# Fitting a minibinder to ribosomal protein L7Ae

How do you hold on to a surface where oily side chains sit right beside charged ones? Covering the nonpolar parts sheds water, but covering a polar group costs it the hydrogen bonds that water supplied. That is the problem posed by our site on the 50S ribosomal protein L7Ae, from an unclassified Candidatus Heimdallarchaeota archaeon. Every structure and every effect on binding here is a computer prediction, not a measurement.

Here is the target: MSKPFYVNYEQPEGLENDALTVLETVSADPSNIRKGTNETTKSVERGDAKLVFLALDVDPPEIVAHIPLLCKDKKIPYMFVTTKEILGNACNLGVKTASCSIVNEGEVKAKIDNLAARIKELAGI

And here is our 67-residue starting binder: GEEEEEEETEEERRERYARILRQQRALLEELYAAERRAGGLSAEDRRALRRYVRTMLRIMDEFDFPQ

Predicted structure:
């Protein structure tokens, strides 16, 4: 499968499912997440994002391609999800989304910290 | 004389959008290359990235991007 140019680290198998499980739990309270690229970008710029998700089927990819660079600069973990549909479902949305972020960790802080540590090592953060 | 400042045609609008995207892609590829070389972004590169973000946020709003 051809990866978009903004994919700048190799994501191991299983990381997507682990992260989506956490996102699904956190998104039960909508205040814990920011949905869509505008709000996700703002959350990264402000330093509020704890973990960032980007879909791999974004067209045109320029919509989200700045996010990995912003995240690396802010030392914020980011990861990739196969499709906008999968990501939208995990965010408890009725529509697809290109990106989202967790801004409040809720009851799953330990799991998010574990994911973050794994991602930071992979991404070189 | 010249036609007034009325709205651009839909074709002109799509061409402007495509041109902006090509420019933004080229800029972002340069930023990715710079980050790889230096292990981080310089102050100049950060300013360029912020301009990219502002441009893309404006485009998404103006062109009613579905995400």
């Amino acid at each position: 499968m051809s990866k978009p140019f903004y994919v700048n680290y190799e994501q191991p198998e299983g990381l997507e499912n682990d992260a989506l499980t956490v996102l699904e739990t956190v998104s039960a309270d909508p205040s814990n997440i920011r949905k869509g690229t505008n709000e996700t970008t703002k959350s990264v710029e402000r330093g509020d994002a704890k973990l960032v998700f980007l879909a791999l089927d974004v067209d045109p990819p320029e919509i989200v391609a700045h996010i990995p660079l912003l995240c690396k600069d802010k030392k914020i973990p980011y990861m990739f999800v196969t499709t906008k549909e999968i990501l939208g479902n995990a965010c408890n949305l009725g529509v697809k989304t290109a990106s989202c972020s967790i801004v409040n960790e809720g009851e799953v802080k330990a799991k998010i910290d574990n994911l973050a540590a794994r991602i930071k090592e992979l991404a070189g953060i | 004389g010249e036609e007034e400042e009325e709205e651009e045609t839909e074709e002109e609008r799509r061409e402007r959008y495509a041109r902006i995207l090509r420019q933004q892609r080229a800029l972002l590829e340069e930023l990715y290359a710079a980050e790889r070389r230096a292990g981080g972004l310089s102050a100049e590169d950060r300013r360029a990235l912020r301009r990219y973000v502002r441009t893309m946020l404006r485009i998404m709003d103006e062109f009613d991007f579905p995400q």

Two binder helices lie against the target stretch from Pro60 to Asp73. The first also reaches target Phe5 and Tyr6, the second touches target Thr37 and Asn38, and a tail extends to target Thr97. Each variant is built on, and compared with, the best design so far, which we call the template.

## Glutamine at position 25

Glutamine in place of Arg25 is predicted to impair binding. In the first helix, arginine lies against target Phe5 and forms a salt bridge with target Glu62. The shorter, neutral glutamine still touches Glu62 but loses both the bridge and the ring contact, which probably explains the cost. We keep arginine.

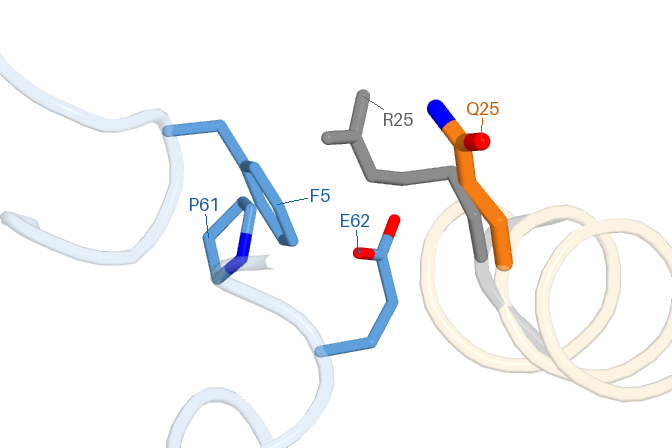
Glutamine in place of Arg25 near target Phe5 and Glu62, with the old side chain gray, the new one orange and target residues blue. Dashes in these pictures mark polar contacts in a single prediction; the text goes by what most predictions agree on, which may be fewer bonds.

## Valine at position 21

With valine in place of Leu21, computed binding is essentially unchanged. Both side chains reach target Pro60 and Glu62 from the first helix, so a smaller hydrocarbon seems adequate here. The template stays as it is.

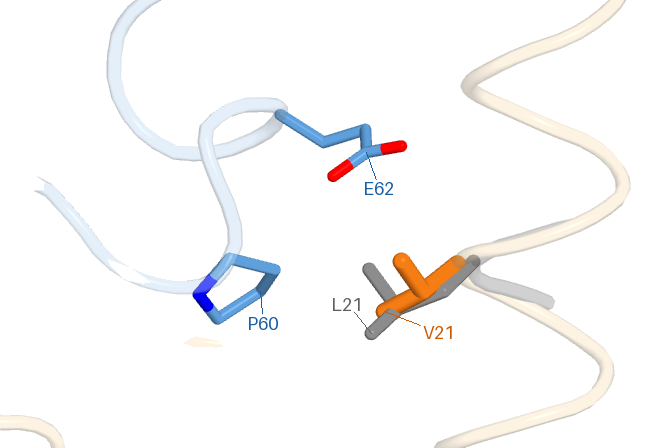
Valine in place of Leu21, beside target Pro60 and Glu62.

## Leucine at position 56

Leucine in place of Met56 is expected to help. This second-helix position trades contact with target Glu62 for target His66, whose ring may suit a compact, branched hydrocarbon.

The first helix adjusts too. Binder Leu28 loses target Ala65 and His66, but binder Ala18 and Arg22 gain target Pro60, and Arg22 pairs with target Asp59. The benefit may therefore be partly indirect. This variant becomes the template.

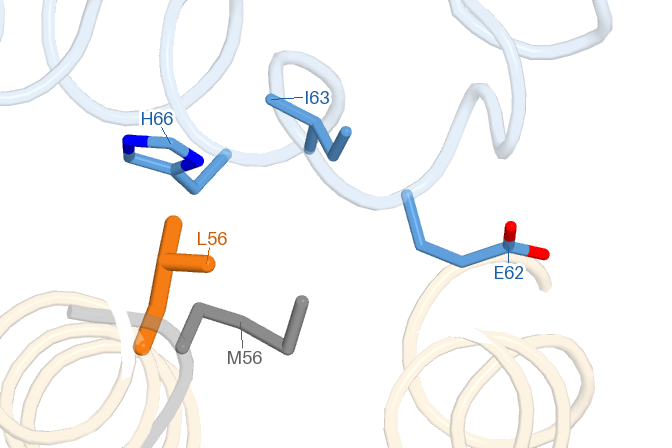
Leucine in place of Met56, with target Glu62, Ile63 and His66.

## Phenylalanine at position 52

Phenylalanine in place of Tyr52 makes little predicted difference. Removing the hydroxyl removes a hydrogen bond to the backbone of target Glu62, yet the ring rests against that residue and target His66. The bond seems dispensable, perhaps because water serves equally well. Tyrosine stays in the template.

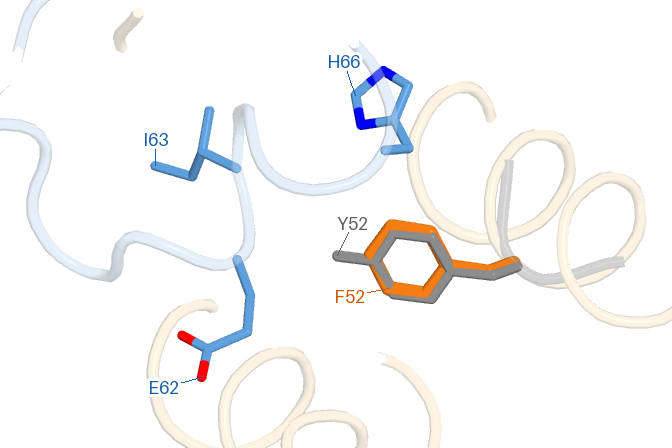
Phenylalanine in place of Tyr52, near target Glu62 and His66.

## Histidine at position 32

Histidine in place of Tyr32 is computed to be neutral. The smaller ring, on the first helix, gives up packing against target Asn8 and Ala65. It retains target Phe5, Tyr6, Pro68 and Leu69, along with the hydrogen bond to the Ala65 backbone, and that apparently suffices. We leave the template alone.

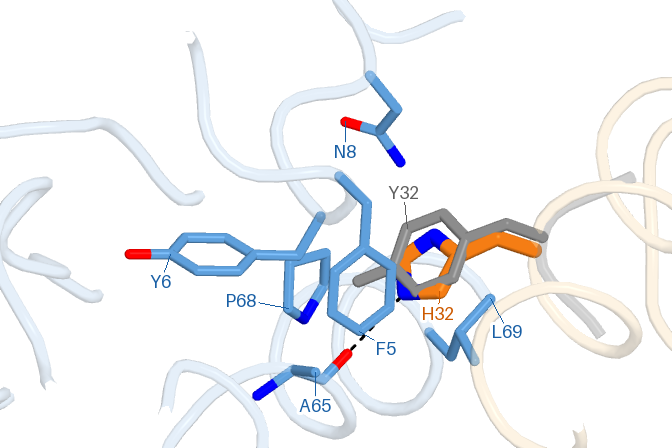
Histidine in place of Tyr32, among target Phe5, Tyr6, Ala65 and Leu69.

## Glutamine at 35, phenylalanine at 52 and leucine at 60

Now we combine glutamine in place of Glu35, phenylalanine in place of Tyr52 and leucine in place of Met60. Together they are predicted to improve binding.

Near the end of the first helix, Gln35 gives up a salt bridge to target Lys72 but still lies against it. Its amide, able to donate a hydrogen bond, now engages the backbone of target Leu69. Phe52 again sheds its hydrogen bond, and Leu60, in the second helix, covers target Thr37 and Asn38 as methionine does.

Since Phe52 alone is neutral, the gain probably comes from the other changes or the combination, but we cannot separate them. All three enter the template.

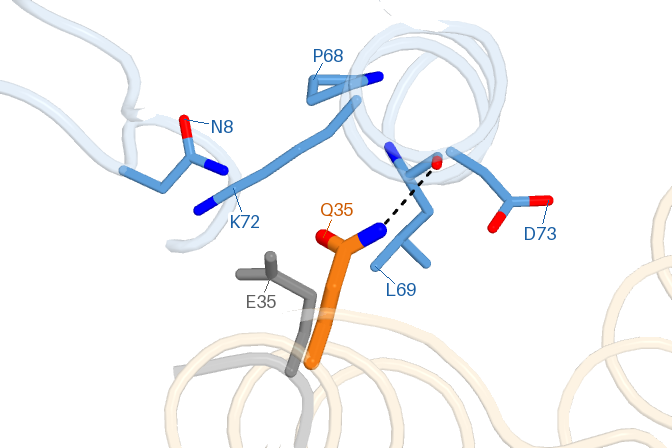
Glutamine in place of Glu35, near target Leu69 and Lys72.

## Histidine at position 32, on the updated template

In this setting, histidine in place of Tyr32 again leaves predicted binding about level. It now loses target Phe5 as well, while keeping target Tyr6, Pro68, Leu69 and the hydrogen bond to Ala65. Those shared contacts may be the ones that count. We retain tyrosine.

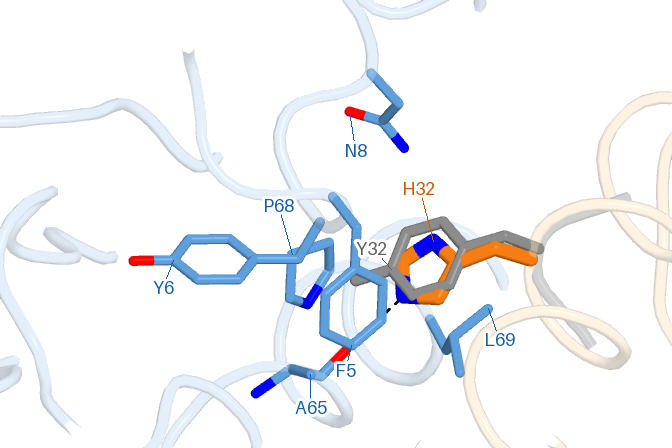
Histidine in place of Tyr32, near target Tyr6, Ala65, Pro68 and Leu69.

## Arginine at position 28

Arginine in place of Leu28 is computed to be strongly unfavorable. Leucine sits against target Phe5 and Glu62. Arginine touches Phe5 and target Ala65 but forms no salt bridge, so its charge may be partly buried without a partner. Along the same helix, binder Ala18 and Arg22 let go of target Pro60, and the bridge to target Asp59 breaks. We discard the variant.

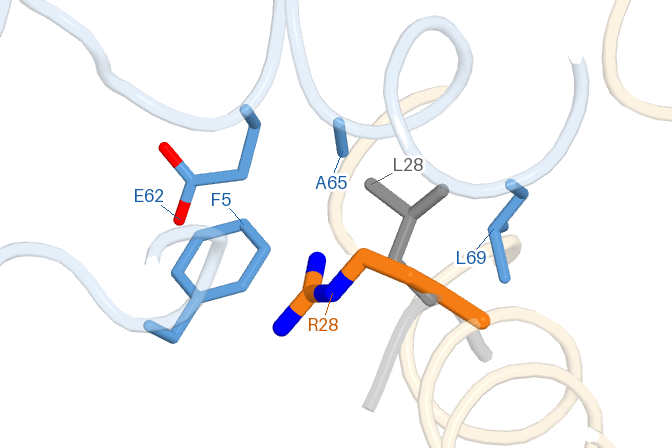
Arginine in place of Leu28, with target Phe5, Glu62 and Ala65.

## Threonine at 21, valine at 22 and phenylalanine at 28

Threonine in place of Leu21, valine in place of Arg22 and phenylalanine in place of Leu28 are jointly expected to hurt a great deal. Thr21 moves from target Pro60 to Glu62 and Ile63. Val22 keeps Pro60 but cannot pair with target Asp59. Phe28 spreads onto target Ala65, His66 and Leu69, while binder Arg25 and Glu29 lose target Phe5.

The bulky ring may displace the helix, or the missing charge may matter more. No single change can take the blame, and none is kept.

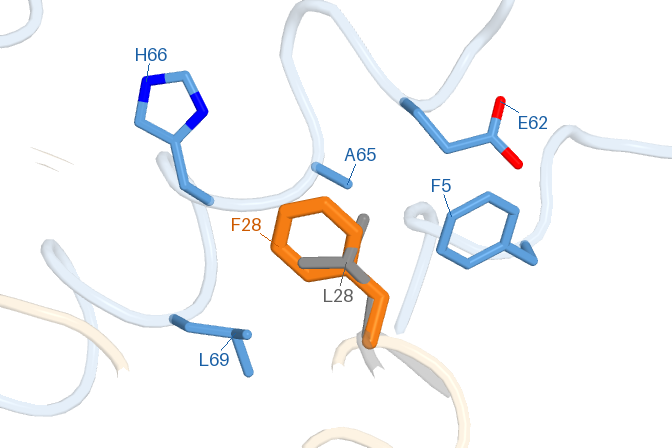
Phenylalanine in place of Leu28, among target Phe5, Glu62, Ala65, His66 and Leu69.

## Methionine at position 66

Out in the tail, methionine in place of Pro66 has no appreciable computed effect. Proline touches target Val95. Methionine instead reaches target Gly36, Thr37 and Ile63, and its backbone hydrogen-bonds to target Thr97. The contacts don't explain why this brings no gain. The template is unchanged.

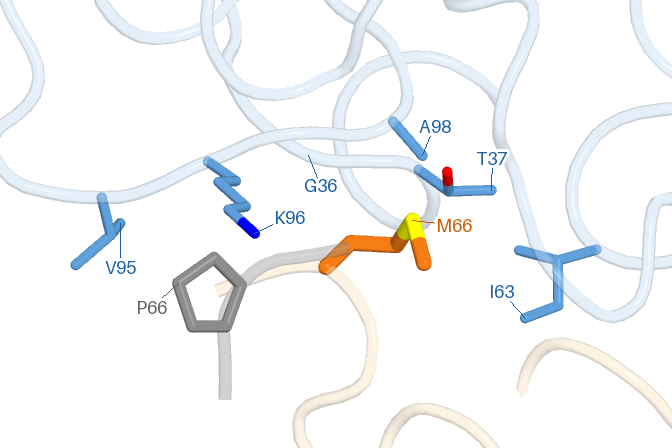
Methionine in place of Pro66, near target Gly36, Thr37, Ile63 and Val95.

## Lysine at position 46

Predicted binding holds steady with lysine in place of Arg46. Either residue forms a salt bridge from the second helix to target Asp73, so the positive charge seems more relevant than arginine's additional packing. Arginine remains.

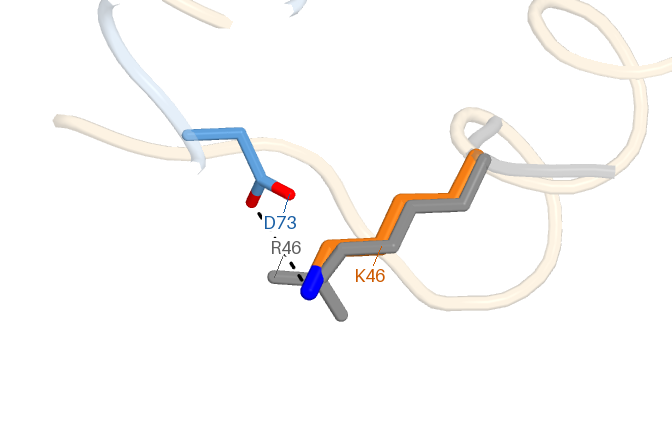
Lysine in place of Arg46, opposite target Asp73.

## Proline at position 29

Proline in place of Glu29 is predicted to impair binding severely. Both touch target Phe5, but proline lacks the backbone NH that a helix needs. It probably distorts the first helix, since binder Ala18 and Leu21 lose target Pro60 and binder Arg22 loses target Asp59. We set it aside.

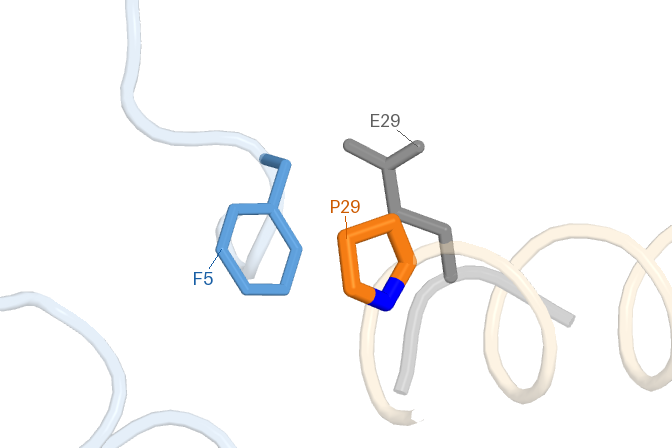
Proline in place of Glu29, against target Phe5.

## Aspartate at position 66

Aspartate in place of Pro66 is computed to be favorable. It leaves target Val95 to settle against target Gly36 and Thr37. There it hydrogen-bonds to the Thr37 side chain and to the backbones of Thr37 and target Ala98, and its own backbone also bonds to Ala98. Elsewhere, binder Arg14 gains target Asp59, binder Leu21 gains target Ile63, and binder Phe65 gains target Pro60.

Methionine reaches this region without benefit, which suggests that the pocket prefers a short hydrogen-bond acceptor. This is our new template.

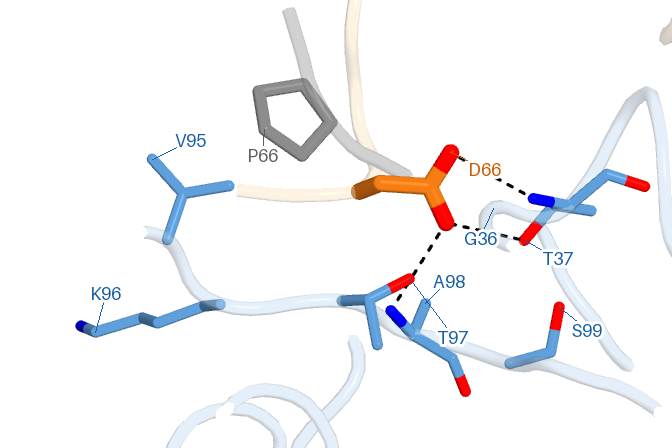
Aspartate in place of Pro66, with target Gly36, Thr37 and Ala98.

## Proline at position 25

We see a large predicted loss of binding with proline in place of Arg25. Proline only grazes target Glu62, with no salt bridge and no contact with target Phe5. It shares those losses with glutamine, and probably strains the helix as well. Arginine stays.

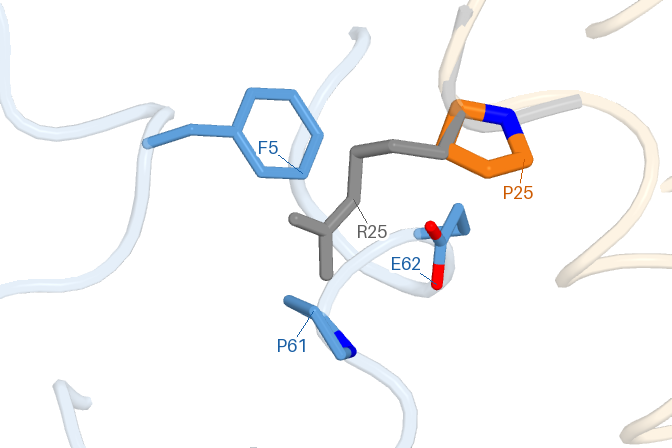
Proline in place of Arg25, near target Phe5 and Glu62.

## Glycine at 7, glutamate at 22 and isoleucine at 66

Glycine in place of Glu7, glutamate in place of Arg22 and isoleucine in place of Asp66 are together expected to hurt. Position 7, in a loop, has no lasting target contact either way. Glu22 sets a negative charge beside target Asp59, where there was a salt bridge. Ile66 loses aspartate's hydrogen bonds and merely brushes the target loops. Either of these last two could account for the result, and we keep none of the three.

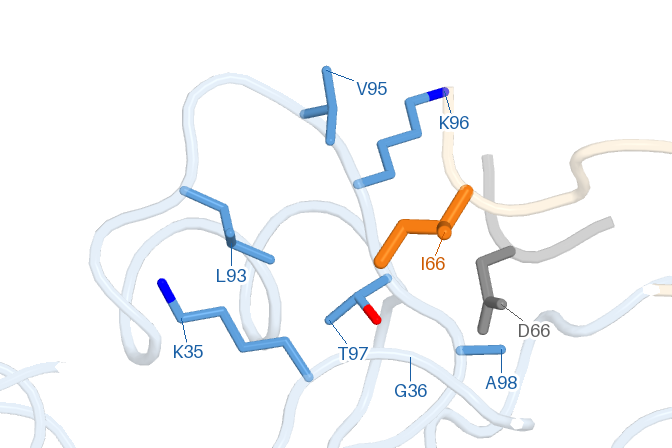
Isoleucine in place of Asp66, near target Gly36, Val95, Lys96 and Thr97.

## Isoleucine at position 49

Isoleucine in place of Leu49 is expected neither to help nor to hurt. This second-helix residue loses target His66 but still covers target Leu69 and Leu70, a nonpolar patch that apparently accepts either isomer. We stay with leucine.

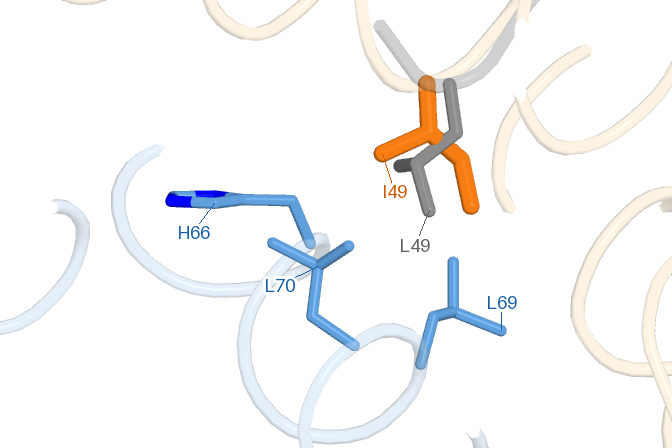
Isoleucine in place of Leu49, beside target His66, Leu69 and Leu70.

## Phenylalanine at position 67

At the tip of the tail, phenylalanine in place of Gln67 is computed to be unfavorable. Glutamine touches target Val95, and its backbone hydrogen-bonds to target Lys84. Phenylalanine abandons both for target Ile63, and the contacts that binder Arg14, Leu21 and Phe65 gained alongside Asp66 disappear. The ring may be pulling the tail out of position, so the template keeps glutamine.

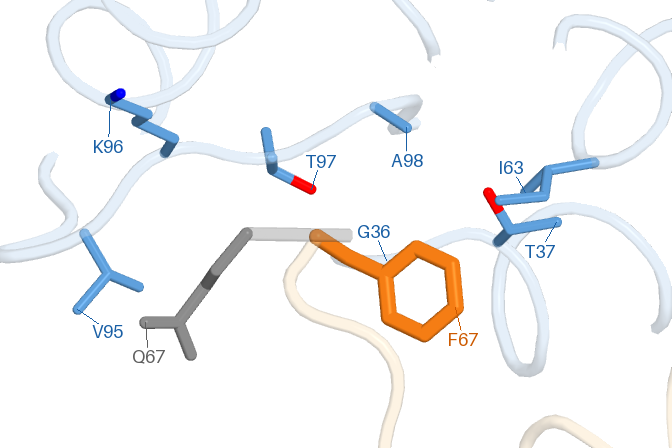
Phenylalanine in place of Gln67, with target Ile63 and Val95.

## Asparagine at position 56

Asparagine in place of Leu56 is predicted to impair binding. Leucine now lies against target Ile63 and His66, whereas the shorter, polar asparagine makes no consistent target contact. Binder Leu60 reaches those residues instead, but apparently cannot make up for the missing hydrocarbon. We keep Leu56.

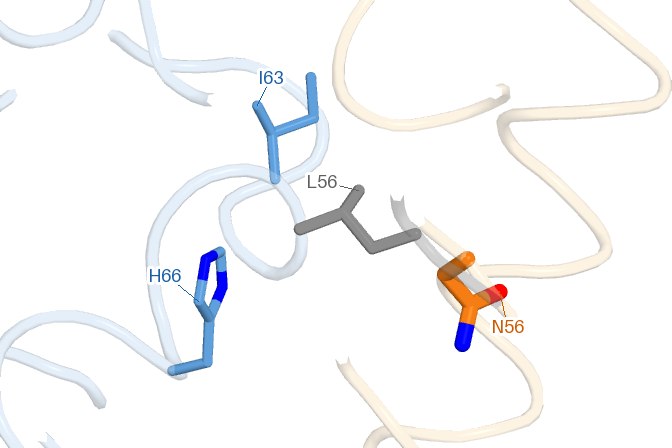
Asparagine in place of Leu56, near target Ile63 and His66.

## The resulting design

The best design carries Gln35, Phe52, Leu56, Leu60 and Asp66. It is predicted to bind far better than the starting binder, and its interface is modelled with confidence.

Its sequence is: GEEEEEEETEEERRERYARILRQQRALLEELYAAQRRAGGLSAEDRRALRRFVRTLLRILDEFDFDQ

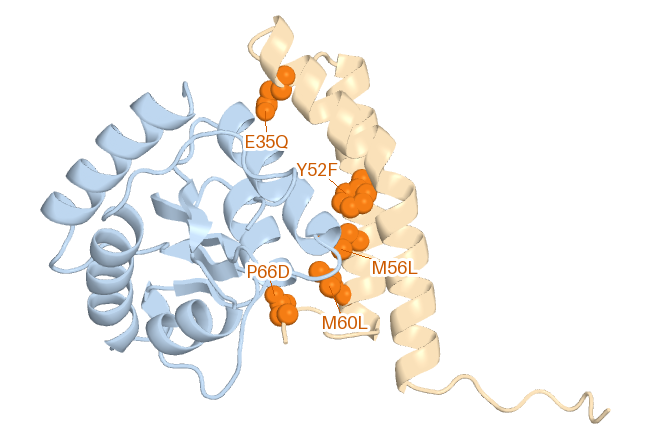
The final complex, with the target pale blue, the binder pale orange and side chains that differ from the start as orange spheres.

## What this target asks of a binder

The predictions favor a nonpolar center. That means leucine at binder position 56 against target Ile63 and His66, and leucine at 28 against target Phe5. Positions 21 and 49 tolerate similar branched hydrocarbons, 52 takes either tyrosine or phenylalanine, and 32 takes tyrosine or histidine, both of which bond to the target Ala65 backbone.

Around that center, they favor positive charges facing the target's acids: Arg25 for Glu62, arginine or lysine at 46 for Asp73, and probably Arg22 for Asp59, though that residue is never changed alone. In the tail they favor Asp66, hydrogen-bonded to target Thr37 and Ala98, followed by glutamine. Gln35 and Leu60 have support only as part of a combination.

The predictions argue against proline within the first helix, arginine at 28, asparagine at 56, phenylalanine at 67 and, less certainly, an acid facing target Asp59. Touching more of this target is not enough to improve predicted binding: each side chain has to match the chemistry it meets while leaving its neighbors well seated.